The target is large ribosomal subunit protein uL29, from the Terrabacteria group: MRPQEIRALSDVELQARLRSVQEELFNLRFQMAIGQLQNYNRLTELKRDIARLKTEMRMRELRRQSA

The starting antibody Fv, numbered sequentially along its heavy (H:) and light (L:) chains, is: VH: QVQLQESGPGLVKPSETLSLTCTVSGGSIRAKYVFWGWIRQPPGKGLEWIGSIYYSGRAFYNPSLKSRVTISVDTSKNQFSLKMNSMTAADTAVYYCAREVIGFYNTLDFTLISHIRYWGQGTLVTVSS VL: QSALTQPPSVSGAPGQRVAISCTGSSADIGASKTFHWYQQLPRTAPKLLIYGNNKRPSGVPDRFSGSQSGTSASLVITGLQPEDEADYFCQSFEEPTFHIVFGTGTKVTVL

Here is the predicted structure of the unmutated complex.
């Protein structure tokens, strides 16, 4: 996901997107454990997306505290 | 309710092969995100993980036992099995089969975790001449 | 990466608090953040007591609690009862190999 896409999400959409990406990451990590993972690049993308989503959530929390 | 029942001989001669079977009832051995495991406990001692298997046939073994252990699954019978070669007196133990649940630690940390939700009742295996 | 270290035994009078430590070697355990605990009553199979460091399955009394810090974990029993006399094992596992590691075990004695 691009940073602009993440910043455009509502708070509700941000949490829903994080859950969706987390579920896909779990499935891919499990597939890797049982020797069935095909796309390792997707795994890397999901880890990056989770980090970006968590960063945006934290930034919104800090802005609310200073408002 | 998922239930696990070990079956096999209680006495094995030194140098022979142990063969145990675990029958799963109240649930499917094909359950997703579940591993099927074997654990043993020598009398008065601690727990030792032997190995685990996914219903696809992918298995994981304790490195210290790997050279003489084979775990297999028979999905048609809803069973999984342990074979352990070259048994010695040190292998005398209670053997448990187990259902391991794989999941995430939490929604903030996606480290995979594995814990044993269901244990069989255990079967004592004595290695003696 | 053989085992997690626990004290061999702890004891307390009824109603007291006992704590059981579970310590991994820092290098071999790596980034393990998650510990589970099992209670084994005499002549029975182990039973899941705490999972995910601090979560209790249904039916486990709230006098049992768990915590984690670094490569160590702790199980605490408050309001110790005679039926709590048992062996207690911690457990972690290694990613990506999914190898399960048990603690050395702790016998809890109720005085």
């Amino acid at each position: 996901m691009r940073p602009q896409e993440i910043r455009a999400l509502s708070d509700v959409e941000l949490q829903a997107r994080l859950r969706s990406v987390q579920e896909e990451l779990f499935n891919l990590r499990f597939q890797m454990a049982i020797g069935q993972l095909q796309n390792y690049n997707r795994l890397t993308e999901l880890k990056r997306d989770i980090a970006r989503l968590k960063t945006e959530m934290r930034m919104r929390e800090l802005r609310r505290q200073s408002a | 309710q998922v239930q696990l029942q070990e079956s096999g001989p209680g006495l094995v001669k030194p140098s022979e092969t142990l063969s145990l079977t675990c029958t799963v009832s109240g649930g499917s051995i094909r359950a997703k995100y579940v591993f099927w495991g074997w654990i043993r406990q020598p009398p008065g001692k601690g727990l030792e993980w032997i190995g685990s298997i996914y219903y696809s046939g992918r298995a994981f073994y304790n490195p210290s036992l790997k050279s003489r252990v084979t775990i297999s699954v028979d999905t048609s019978k809803n069973q999984f099995s342990l074979k352990m070669n070259s048994m010695t007196a040190a292998d005398t133990a209670v053997y448990y089969c187990a259902r391991e649940v794989i999941g995430f630690y939490n929604t903030l940390d996606f480290t995979l975790i594995s814990h044993i939700r269901y244990w069989g009742q255990g079967t004592l295996v004595t290695v003696s001449s | 990466q053989s085992a997690l270290t626990q004290p061999p035994s702890v004891s307390g009078a009824p109603g007291q608090r006992v704590a059981i430590s579970c310590t991994g070697s820092s290098a071999d355990i790596g980034a393990s953040k998650t510990f589970h605990w099992y209670q084994q009553l005499p002549r029975t199979a182990p039973k899941l007591l705490i999972y995910g460091n601090n979560k209790r399955p249904s039916g486990v009394p709230d006098r049992f609690s768990g915590s984690q810090s670094g490569t160590s974990a702790s199980l605490v029993i408050t309001g110790l009862q005679p039926e709590d006399e048992a062996d207690y094992f911690c457990q972690s596992f290694e990613e990506p190999t999914f190898h399960i590691v048990f603690g050395t075990g702790t016998k809890v004695t109720v005085l």

Every structure and binding outcome here is predicted from computer models rather than measured.

Do H:Tyr33Arg, H:Thr107Lys, H:Phe110Leu and H:Leu112Tyr together make this antibody a weaker binder? Yes, it is predicted to be weaker. In the starting design, H:Tyr33 rests against the target's Phe26 and Phe30 and hydrogen-bonds to Asn27 (unprefixed residues are always the target's). H:Thr107 makes a backbone hydrogen bond with Gln22, H:Phe110 meets Leu25 and Ile50, and H:Leu112 lies against Phe26 and Arg29. The variant has no reliable modeled placement, so no single substitution can be blamed, and the starting design remains the baseline.

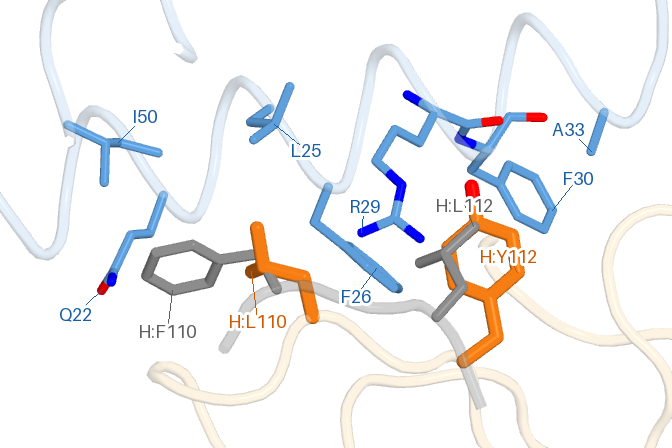
H:Phe110Leu and H:Leu112Tyr near Leu25, Phe26 and Arg29, with old side chains in gray, new ones in orange and target residues in blue. Each close-up shows one of several predicted models, with close polar atoms joined by dashes; the text goes by what most predictions agree on, which may be fewer bonds.

Should we expect H:Phe110Val, in CDR-H3, to boost binding? Yes, a boost is predicted. Valine gives up Ile50 but keeps Leu25 and the backbone hydrogen bond with Arg29, and it now nestles against Gln22 and Phe26. Neighboring H:Asp109 gains its own backbone hydrogen bond with Arg29. The compact side chain may let the loop sit closer to the target helix. This becomes the baseline.

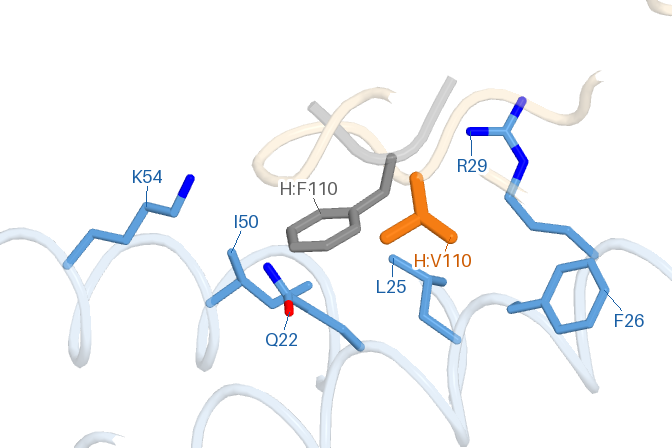
H:Phe110Val with Gln22, Leu25, Phe26, Arg29 and Ile50.

Could H:Phe35Thr, H:Phe60Asp, H:Thr107Asn and H:Val110Ile weaken the interaction? Yes, a large loss is predicted. In the baseline, H:Phe35 covers Phe30 and Ile34, H:Phe60 grazes Ala33, and positions 107 and 110 hold the helix around Gln22. Swapping a ring for small, polar threonine could uncover hydrophobic surface, but the variant's position is too uncertain to test that idea. The baseline stands.

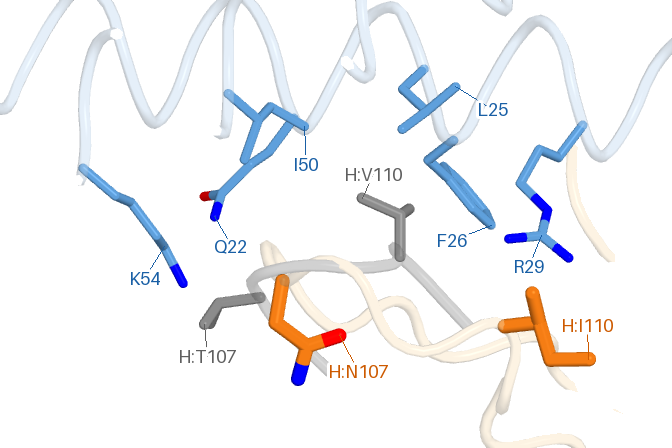
H:Val110Ile and H:Thr107Asn, overlaid on the baseline's pose, near Gln22, Leu25 and Phe26.

Does H:Asp109Gly tend to improve or spoil binding? It seems to do neither in the prediction. The backbone hydrogen bond with Arg29 disappears, and glycine makes no lasting contact in its place, which suggests that this bond contributes little. The substitution is not kept.

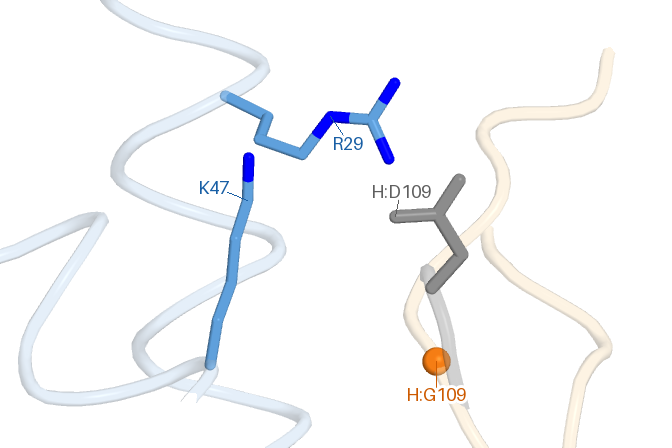
H:Asp109Gly with Arg29 and Lys47.

Do H:Gly103Thr, H:Phe104Tyr and L:His99Gln make the antibody a weaker binder? No, the model favors a stronger one. Position 103 still only brushes Phe26, tyrosine at 104 lies against Gln22 and Phe26 just as phenylalanine did, and light-chain position 99 has no steady contact either way. The contacts do not explain the gain. All three substitutions enter the baseline.

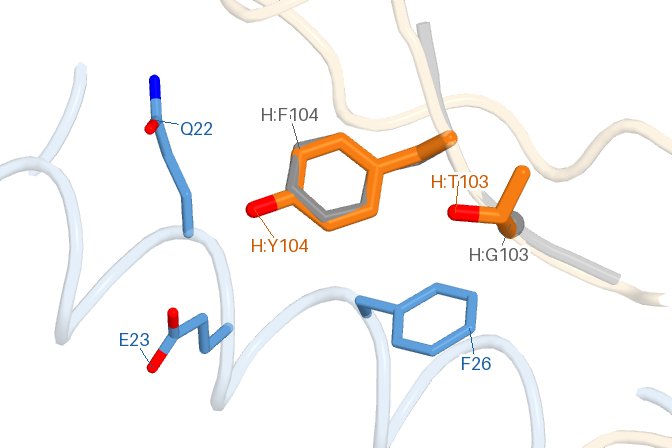
H:Phe104Tyr and H:Gly103Thr beside Gln22, Glu23 and Phe26.

Should we expect a boost from H:Leu108Ser? No, predicted binding is about the same. Leucine leans against Lys54, while serine hydrogen-bonds to it. Lysine offers both a greasy stem and a charged tip, so the two contacts may be a fair trade. The baseline keeps leucine.

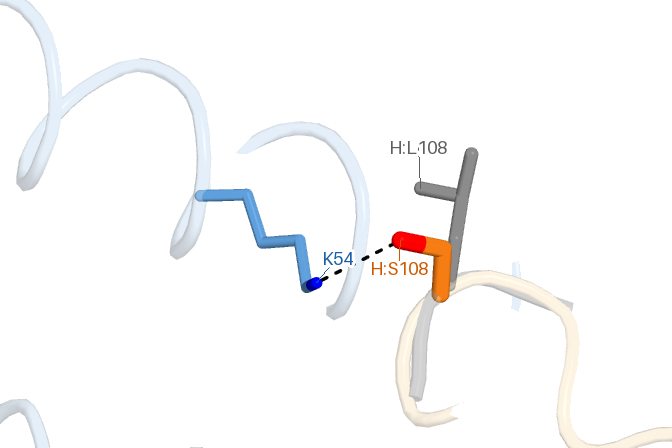
H:Leu108Ser next to Lys54.

Could H:Asn106Ala, H:Asp109Gly, L:Asp28Asn and L:Glu95Met weaken the interaction? That is unlikely, as they are predicted to strengthen it. L:Glu95 loses its salt bridge with Arg29, and the methionine only skims Ala33. H:Ala106 lightly touches Gln22, position 109 again drops its hydrogen bond, and light-chain position 28 still makes no steady contact.

Elsewhere, H:Ile102 gains contact with Phe26 and H:Leu112 with Phe30, while L:Phe98 leaves Ala33. Closer packing on the target's two rings may outweigh the lost polar contacts, though no one substitution can take the credit. All four are carried forward.

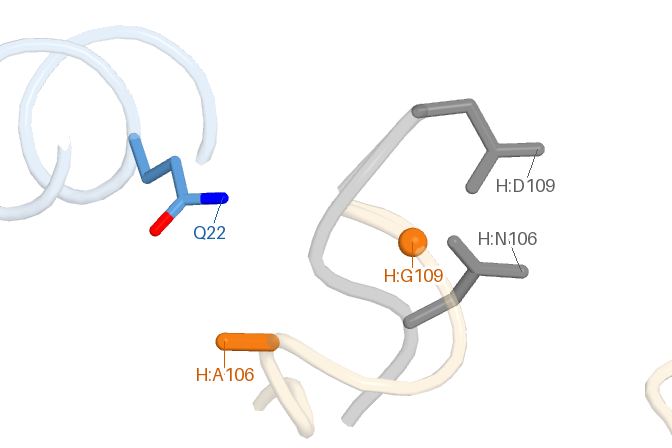
H:Asp109Gly and H:Asn106Ala, shown with Gln22.

Is H:Tyr54Ile, in CDR-H2, more likely to improve binding or spoil it? It is predicted to spoil it badly. The tyrosine lies against Phe30 and Ile34, and with isoleucine the model finds no dependable way to seat the antibody. Being hydrophobic is apparently not enough here, and the ring's breadth and reach probably matter. Tyrosine stays.

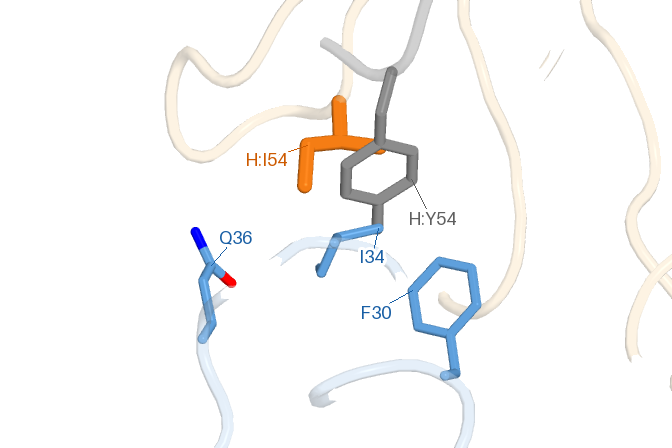
H:Tyr54Ile near Phe30, Ile34 and Gln36.

Do H:Phe35Glu, H:Val110Trp and H:Leu112Tyr make for a weaker binder? Yes, a far weaker one in the model. Glutamate abandons Phe30 and Ile34. Tryptophan loses valine's hold on Gln22, Leu25 and Phe26 and merely grazes Arg29 and Lys47. H:Tyr112 keeps leucine's partners, adds Ala33 and hydrogen-bonds to the backbone of Phe26 and Phe30.

The antibody also shifts, bringing H:Tyr33, H:Tyr54 and H:Tyr55 into new contacts while H:Tyr104 leaves Gln22 and Glu23. The added contacts seem unable to repay the lost packing, and the baseline is unchanged.

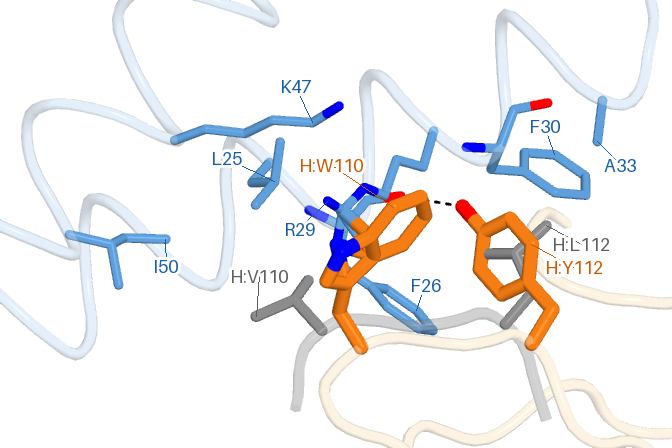
H:Leu112Tyr and H:Val110Trp among Leu25, Phe26, Arg29, Phe30 and Lys47.

Should we expect H:Leu112Val to boost binding? No, expect a steep decline in predicted binding. The shorter valine still touches Phe26 and Arg29 but no longer reaches Phe30. Earlier baselines managed without that contact, so the cost may also reflect looser filling of the space between these residues. Leucine is retained.

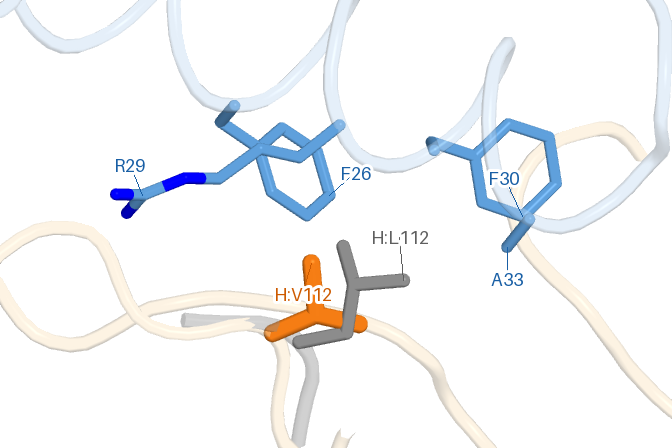
H:Leu112Val with Phe26, Arg29, Phe30 and Ala33.

Could H:Tyr104Met weaken the interaction? Yes, the prediction is weaker. In the current baseline, tyrosine spans Gln22, Glu23 and Phe26. Methionine loses Glu23, and although H:Gly109 gains a backbone hydrogen bond with Arg29, it does not make up the difference. A flat, rigid ring probably covers this stretch of helix better than a flexible chain. The baseline keeps tyrosine.

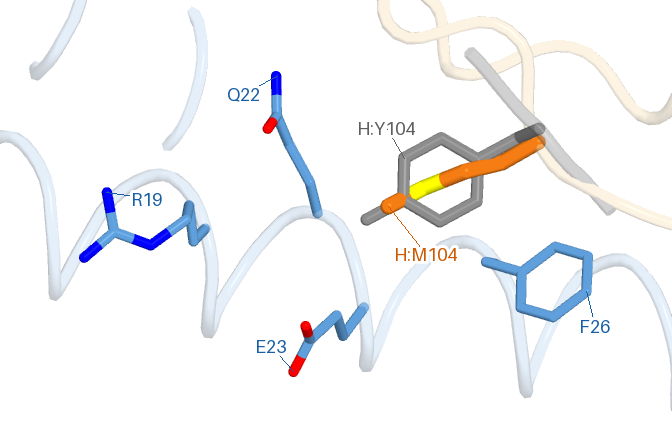
H:Tyr104Met beside Arg19, Gln22, Glu23 and Phe26.

Do H:Ala106Gly, H:Val110Leu and H:Leu112Tyr tend to improve or spoil binding? They are predicted to spoil it severely. Alanine has only a glancing contact with Gln22, but the valine and leucine together cover Gln22, Leu25, Phe26, Arg29 and Phe30. Enlarging both may crowd the helix, and glycine may loosen the loop, but the variant has no trustworthy placement to show this. None is kept.

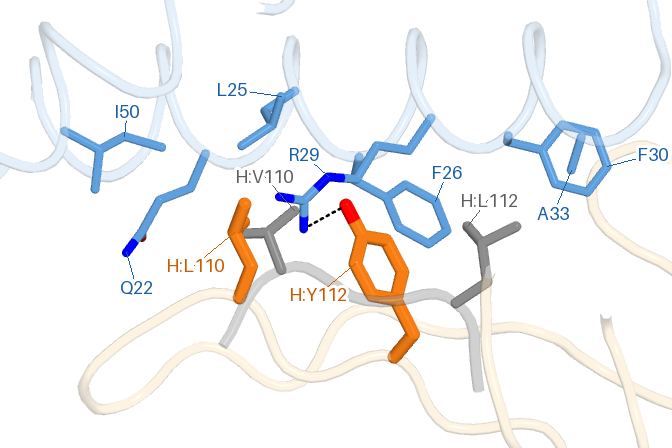
H:Val110Leu and H:Leu112Tyr near Leu25, Phe26, Arg29 and Phe30.

Does H:Lys32Thr, in CDR-H1, make the antibody a weaker binder? No, computed binding is essentially unchanged. Lysine only brushes Asn27 and Gln31, and threonine makes no steady contact, so there seems to be little at stake at this edge. The baseline stays as it is.

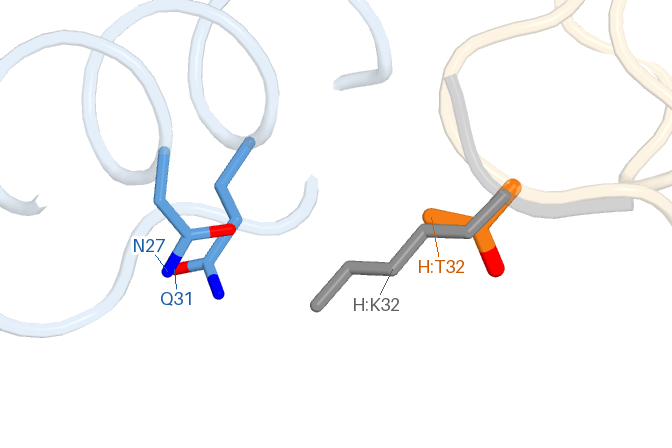
H:Lys32Thr with Asn27 and Gln31.

Should we expect a boost from H:Ile102Leu, H:Thr103Glu and H:Tyr104Asn? No, the model points to a large decline. Leucine at 102 keeps Phe30 but loses Phe26, and asparagine at 104 keeps Phe26 but loses Gln22 and Glu23. Position 103 still just grazes Phe26, though glutamate brings a negative charge toward a helix bearing Glu23. L:Phe98 regains Ala33. Thinner coverage of the helix is a plausible cause, but the three effects cannot be separated, and the baseline holds.

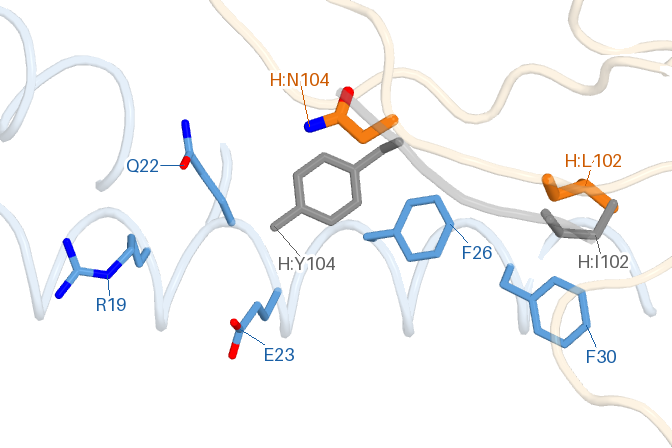
H:Tyr104Asn and H:Ile102Leu near Gln22, Glu23, Phe26 and Phe30.

Could H:Tyr33Leu, H:Tyr54Ile and L:Met95Ile weaken the interaction? Yes, predicted binding falls sharply. The two tyrosines cover Phe26, Phe30 and Ile34, and leucine's side chain cannot repeat the hydrogen bond to Asn27, while L:Met95 has only its light touch on Ala33. The variant cannot be placed with confidence. H:Tyr54Ile had a large effect by itself, so this says little about the other two, and none is adopted.

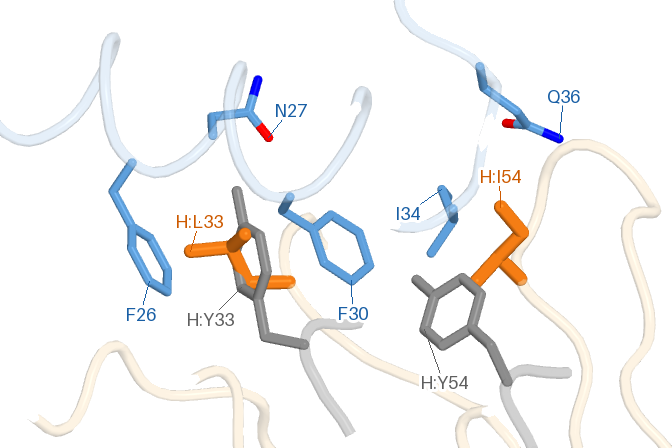
H:Tyr33Leu and H:Tyr54Ile with Phe26, Asn27, Phe30 and Ile34.

The best design is therefore the baseline from the seventh trial. It carries H:Gly103Thr, H:Phe104Tyr, H:Asn106Ala, H:Asp109Gly, H:Phe110Val, L:Asp28Asn, L:Glu95Met and L:His99Gln. It has a confidently modeled interface and is predicted to bind far better than the starting antibody.

Its sequence is: VH: QVQLQESGPGLVKPSETLSLTCTVSGGSIRAKYVFWGWIRQPPGKGLEWIGSIYYSGRAFYNPSLKSRVTISVDTSKNQFSLKMNSMTAADTAVYYCAREVITYYATLGVTLISHIRYWGQGTLVTVSS VL: QSALTQPPSVSGAPGQRVAISCTGSSANIGASKTFHWYQQLPRTAPKLLIYGNNKRPSGVPDRFSGSQSGTSASLVITGLQPEDEADYFCQSFEMPTFQIVFGTGTKVTVL

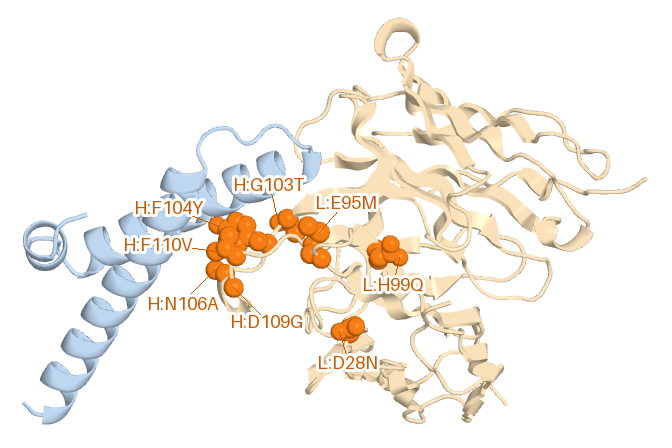
The whole final complex, with the target in pale blue, the antibody in pale orange and side chains that differ from the start as orange spheres.

For this target, the predictions favor close heavy-chain packing around Phe26, Phe30 and Ile34. Aromatic rings do much of the work: H:Tyr33 on both phenylalanines with a hydrogen bond to Asn27, H:Phe35 and H:Tyr54 on Phe30 and Ile34, and H:Tyr104 along Gln22, Glu23 and Phe26. H:Arg58 adds contact with Ile34 and a hydrogen bond to the backbone of Ala33. Alongside the rings, the models favor aliphatic side chains of the right size: isoleucine at H:102, compact valine at H:110 and the longer leucine at H:112.

The clearest things to avoid, from single substitutions, are trading the rings at H:54 and H:104 for nonaromatic side chains and shortening H:Leu112. Polar replacements for H:Phe35, larger replacements for H:Val110 and tyrosine at H:112 also accompany predicted losses, though only in combinations. H:32, H:108 and H:109 tolerate the changes tried, and the predictions favor good packing even when the salt bridge to Arg29 is given up.